The starting design is a nanobody that sits with all three binding loops against its target, a DUF3024 domain-containing protein from Myroides.

Target sequence: MGKIVDFDEERIKQFVESLRSDDPEIRKKLDNDFDKDGNSYILVEVRPDWMDPSIIRRHPFAKFKFIGTQKIWKLYWLRANGKWQLYDPLLEVKDLDQIFEEIRKDPYGCFFG

Starting design: EVQLVESGGGLVQPGGSLRLSCAASGFDFEIYNMHWVRQAPGKGLEWIGRITYIGVTNYAPSLKSLVTISRDNSKNTLYLQMNSLRAEDTATYYCVRSEGPGGLSYFDHWGQGTTVTVSS

Here is the predicted structure of the unmutated complex.
């Protein structure tokens, strides 16, 4: 029995894949992934801990939240105090490609630093 | 040991162009965001711009049309191209590495700097 394909999740997977290095040796030192939490997708940077490389650190840097009643996405960035803040330059987005382009450009250093 | 060594500074005439280099060693250069920062004599630090580990650049608005940052991961080298130089561009230019994504980012290593003097 086939599963219903979540086109939004698949597009997010493809975006995250595009951030990953093609080199497996580099992926051991820095990688990208995402976590799903209900209607939210949380992008993470993955690095081994410097002091103990057996510990893998997952650092969140972007959150996409789908608002089903309005059929829009909200984009959040993680502030230095550890709190998610709505990304004011790109409010209420219908097309994930707009979010992907904004993250790649990172014009204010909110995502990659 | 992390090392960042800038080069390419010197005396240049107004209107000229200059390319600075920063040789990186002691770390995996290809996975870090890198920055250029300058300090004019008697002035504070001025951020010039940044290139991410995926190659995306951002610049201070006042310098956006005058500078270009690039990197060559195969040579572990960061570059700063400066055009239309003026006396106000006289400064010590620093190569800087940052650590951490997004809002957790901070400058963790600085080079010794290379001095550019723009003089007629």

Residues are numbered sequentially along each chain, not by an antibody scheme. CDR1 rests on the target's I26, K29 and L30, CDR2 covers F112 and the stretch from R104 to P107, and CDR3 reaches H59, L78, A80 and F111. All structures here are modeled, so every effect on binding is a prediction rather than a measurement.

## Trial 1: I31W

The binder's I31, in CDR1, lies against target K29 and L30 and hydrogen-bonds to R47 through its backbone. What happens with the larger side chain of I31W?

Prediction: The variant ranks far below the starting design, which remains the current lead. It cannot be placed reliably on the target, perhaps because tryptophan fits poorly where isoleucine sat.

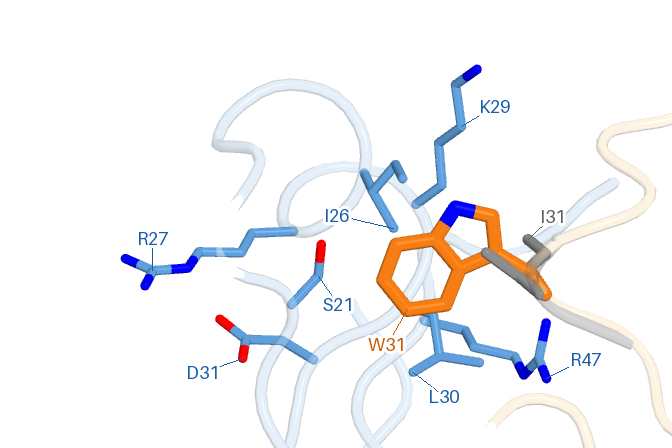
I31W laid onto the earlier pose near target K29, L30 and R47, with the old side chain gray, the new one orange and target residues blue. Dashes in these pictures mark polar contacts in a single prediction; the description keeps to bonds found in a majority of the models.

## Trial 2: N58V+E99P+G103A

In CDR2, N58 touches target P107. In CDR3, E99 has no consistent partner, while G103 shares a backbone hydrogen bond with target L78. How does N58V+E99P+G103A fare?

Prediction: The calculation disfavors it. V58 still meets P107 and P99's backbone bonds to target R47, but A103 loses L78. Binder R50, P101 and G102 also lose contacts with D106, H59 and F111, respectively. No single change can be blamed.

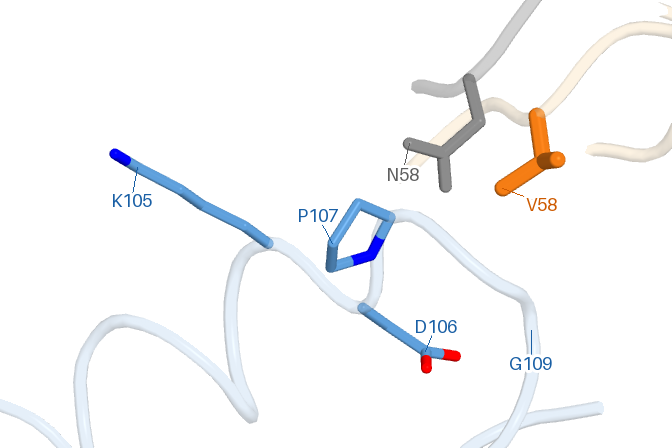
N58V beside target K105, D106 and P107.

## Trial 3: S105A

S105 in CDR3 rests against the target's last residue, G113. Does removing its hydroxyl with S105A matter?

Prediction: It ranks lower, and no dependable binding arrangement emerges. The small polar side chain may support the loop's shape, though its contact does not show how.

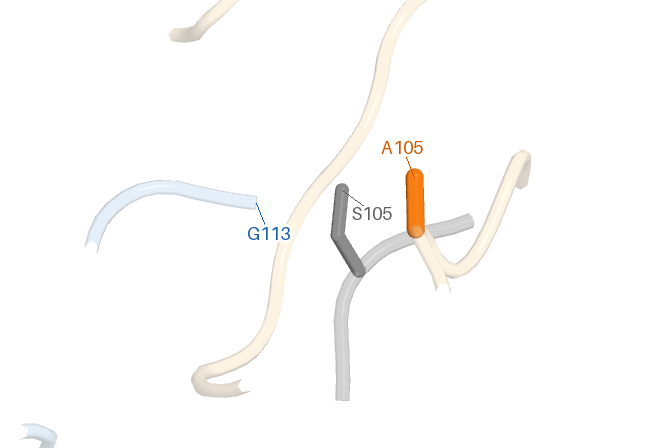
S105A beside target G113.

## Trial 4: D28N

D28 in CDR1 lies against target K29 and forms a salt bridge with it. What follows when D28N keeps the shape but removes the charge?

Prediction: The change is strongly disfavored by the calculation, and the binder's placement becomes uncertain. Since size hardly differs, the negative charge facing the lysine probably matters.

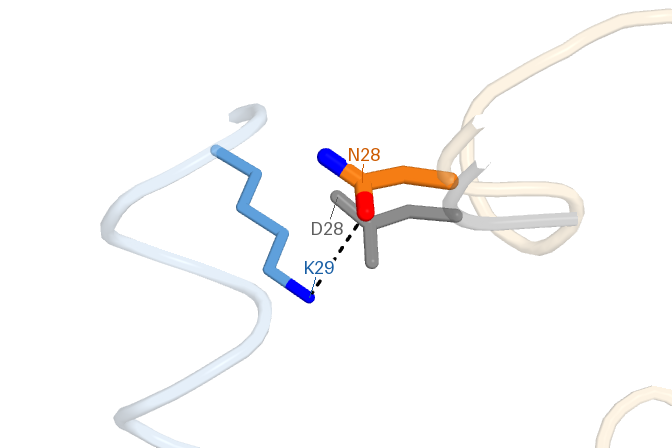
D28N beside target K29.

## Trial 5: Y32S

The binder's Y32, in CDR1, only grazes target R47. What does trading its ring for a small side chain, Y32S, do?

Prediction: The design ranks lower. S32 has no lasting target contact. So little direct contact is lost that the tyrosine may serve mainly to brace the binder's own loops.

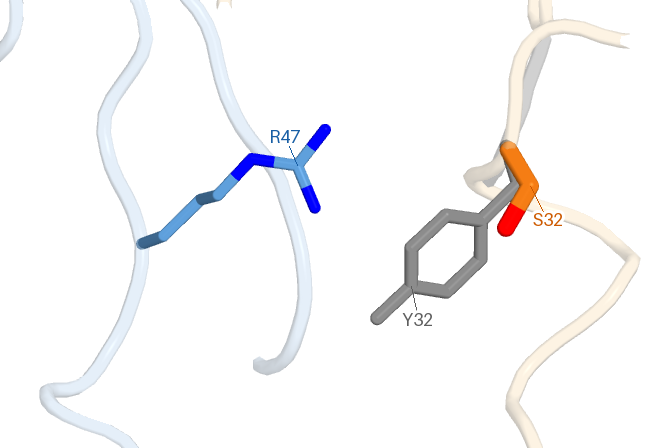
Y32S near target R47.

## Trial 6: S105Q

Return to binder S105, against target G113. How does a longer polar side chain, S105Q, compare?

Prediction: S105Q is disfavored. Q105 still meets G113, and binder G103 gains a backbone bond to C110, but G102 loses its bond to F111, N58 leaves P107 and P101 leaves E45. With alanine also ranking lower, serine seems to suit this loop in both size and polarity.

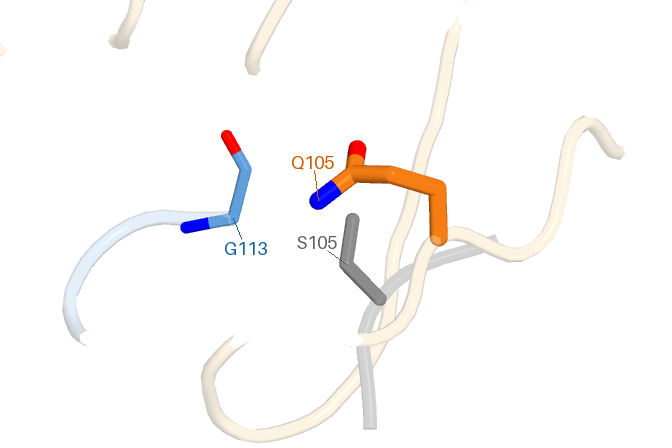
S105Q beside target G113.

## Trial 7: G102R

G102 in CDR3 hydrogen-bonds to target F111, backbone to backbone. What if G102R adds a long, charged side chain?

Prediction: It ranks below the current lead, with no well-defined pose. Glycine may permit a close approach or a backbone bend that arginine hinders.

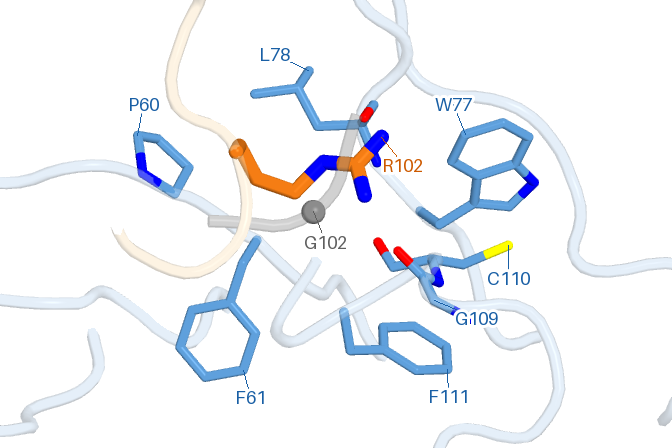
G102R laid onto the earlier pose near target F61, W77, L78 and F111.

## Trial 8: I31Q

Binder I31 offers a hydrophobic surface to target K29 and L30, and its backbone to R47. How does the polar change I31Q do?

Prediction: The calculation disfavors it. The binder sits differently, with Q31 bonding to R47 through both backbone and side chain and touching target W50. The added hydrogen bond apparently does not make up for the original fit against K29 and L30.

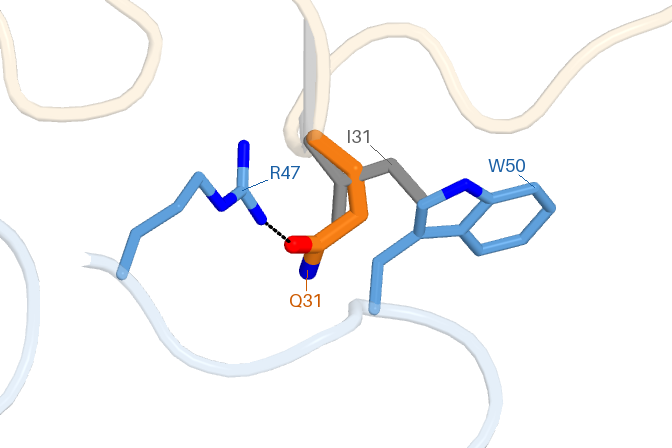
I31Q near target R47 and W50, with the old binder laid onto the new pose.

## Trial 9: E30D

E30 in CDR1 leans on target I26. E30D keeps the charge and shortens the side chain by one carbon. Does that register?

Prediction: The variant ranks far lower and has no reliable placement. Charge alone seems insufficient, and glutamate's extra methylene may provide the reach to I26.

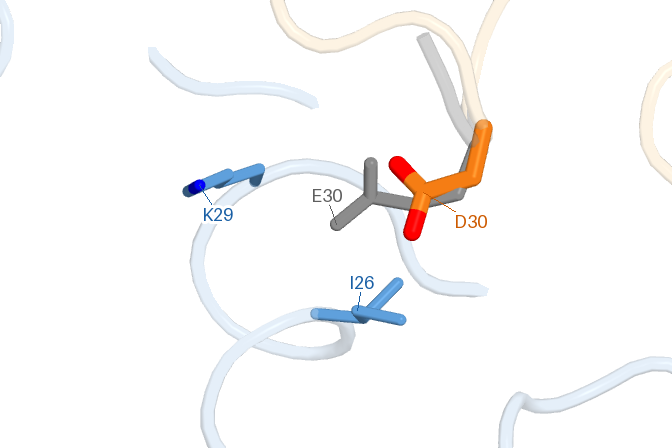
E30D near target I26 and K29.

## Trial 10: I31F

What if binder I31, against target K29 and L30 and bonded to R47, stays hydrophobic but becomes aromatic, as in I31F?

Prediction: This is strongly disfavored, leaving the pose unresolved. Tryptophan, glutamine and phenylalanine all trail isoleucine, suggesting that its compact, branched, nonpolar shape suits this spot.

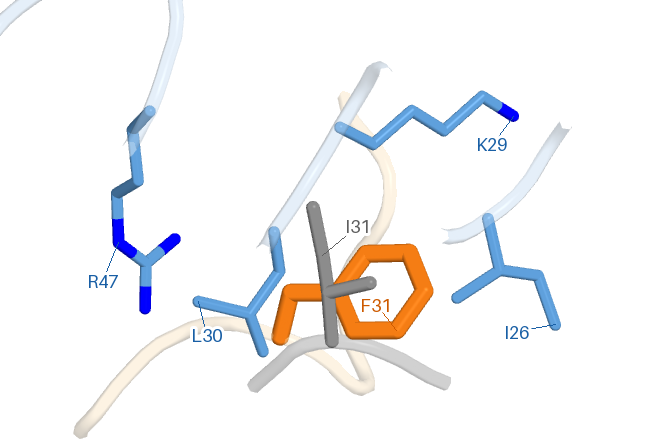
I31F near target I26, K29, L30 and R47.

## Trial 11: G103E

G103 in CDR3 holds target L78 through a backbone hydrogen bond. What comes of adding an acidic side chain with G103E?

Prediction: G103E ranks higher and becomes the current lead. E103 lies against target W77, R79 and A80, forms a salt bridge with R79 and hydrogen-bonds to A80's backbone. A carboxylate suits both partners, which probably outweighs losing the L78 bond and binder P101's contact with E45.

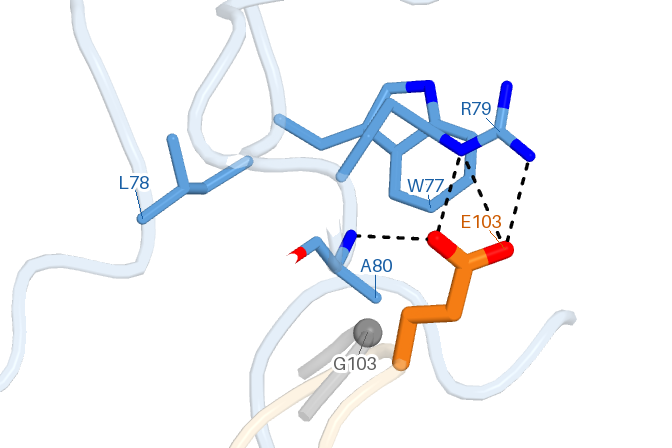
G103E beside target W77, L78, R79 and A80.

## Trial 12: V56Q

V56 in CDR2 rests on target R104 and K105. How does a longer, polar side chain, V56Q, fare beside these basic residues?

Prediction: The ranking is about unchanged, so valine stays. Q56 touches the same two residues and adds no hydrogen bond, which may explain the tie.

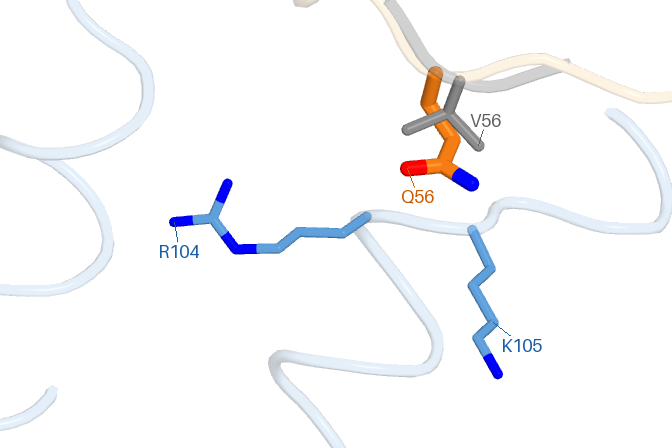
V56Q beside target R104 and K105.

## Trial 13: L104F

L104 in CDR3 touches only target A80. What does an aromatic ring, L104F, do here?

Prediction: The calculation favors it, and it joins G103E in the current lead. F104 spreads across target L78, R79 and A80, so the broad ring probably covers surface that leucine leaves open.

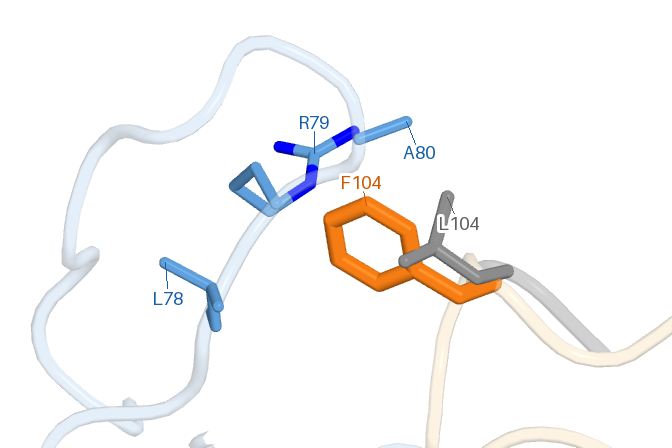
L104F beside target L78, R79 and A80.

## Trial 14: N58A

In the current lead, binder N58 touches target P107 and also hydrogen-bonds to the backbones of K105 and D106. What happens when N58A removes its amide?

Prediction: The two designs rank about level, and the change is not kept. A58 merely brushes D106 and P107, and binder I54 loses contact with target L19 and R104. The amide's bonds may add little because water can satisfy the same groups.

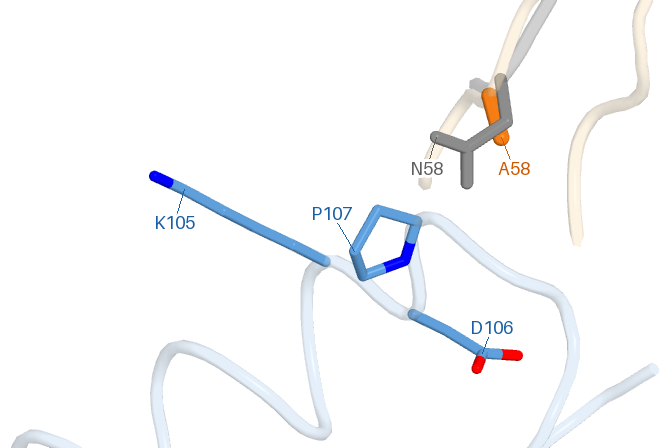
N58A near target K105, D106 and P107.

## Trial 15: I31M+Y53V+S105A

Binder I31 meets target K29, L30 and R47, and binder S105 meets G113. In CDR2, Y53 lies against target L30 and F112 and hydrogen-bonds to E45. How does I31M+Y53V+S105A compare?

Prediction: It ranks far lower, with no trustworthy pose. S105A was disfavored alone on the starting design, methionine lacks isoleucine's branching, and valine lacks tyrosine's ring and hydroxyl. Each could contribute, but their shares cannot be separated.

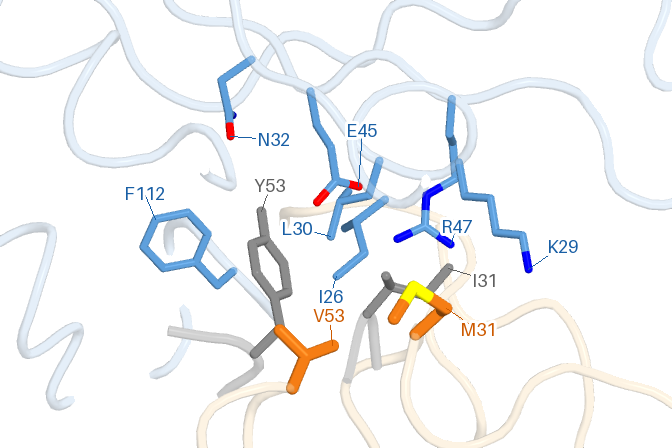
I31M+Y53V near target K29, L30, E45, R47 and F112.

## Trial 16: T52A+V56N+N58A

In CDR2, T52 touches target F112, V56 touches R104 and K105, and N58 meets P107 and bonds to the backbones of K105 and D106. What does T52A+V56N+N58A bring?

Prediction: The combination is favored by the calculation and becomes the current lead. N56 keeps both neighbors and adds a hydrogen bond to R104's backbone, while both alanines make only faint contact. Binder R50 and Y53 gain packing against G113 and E45, respectively, and I54 loses L19 and R104. Asparagine may place its amide better than the longer glutamine did. However, only N58A was tried alone, with little effect, so no one change gets the credit.

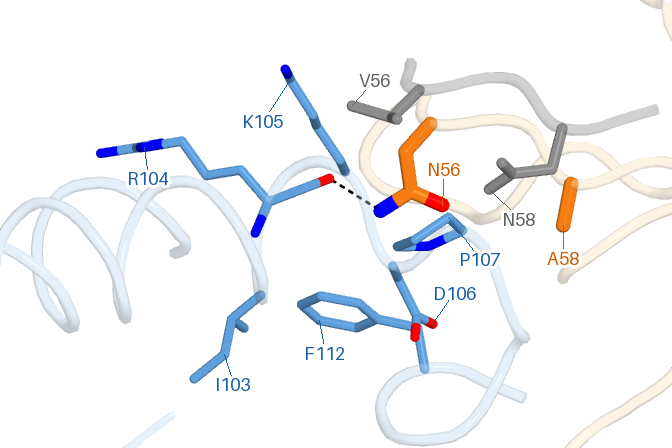
V56N+N58A near target R104, K105, D106 and P107.

## The resulting design and its interface

The best design overall carries T52A+V56N+N58A+G103E+L104F. It ranks far higher than the start, and its interface is predicted with confidence.

Final design: EVQLVESGGGLVQPGGSLRLSCAASGFDFEIYNMHWVRQAPGKGLEWIGRIAYIGNTAYAPSLKSLVTISRDNSKNTLYLQMNSLRAEDTATYYCVRSEGPGEFSYFDHWGQGTTVTVSS

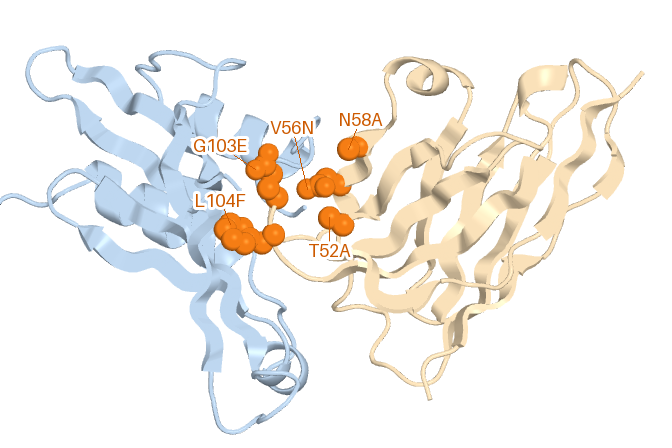
The final complex, with the target pale blue, the binder pale orange and the side chains that differ from the start as orange spheres.

What, then, does this target want from a binder? In CDR1, the predictions favor an acidic D28 facing target K29, the full length of E30 against I26, and a branched, hydrophobic I31 against K29 and L30.

In CDR2, the favored design keeps Y53 and I54 against target F112 and pairs R50 with D106. It also has a short amide at 56 reaching R104's backbone, together with alanines at 52 and 58.

In CDR3, the predictions favor glycine at 102, whose backbone bonds to target F111, and serine at 105. The clearest gains come from glutamate at 103, pairing with target R79, and an aromatic ring at 104, covering L78 through A80.

The calculations argue against neutralizing binder D28, shortening E30, making 31 aromatic or polar, trimming Y32 to serine, adding bulk at 102, or swapping S105 for alanine or glutamine.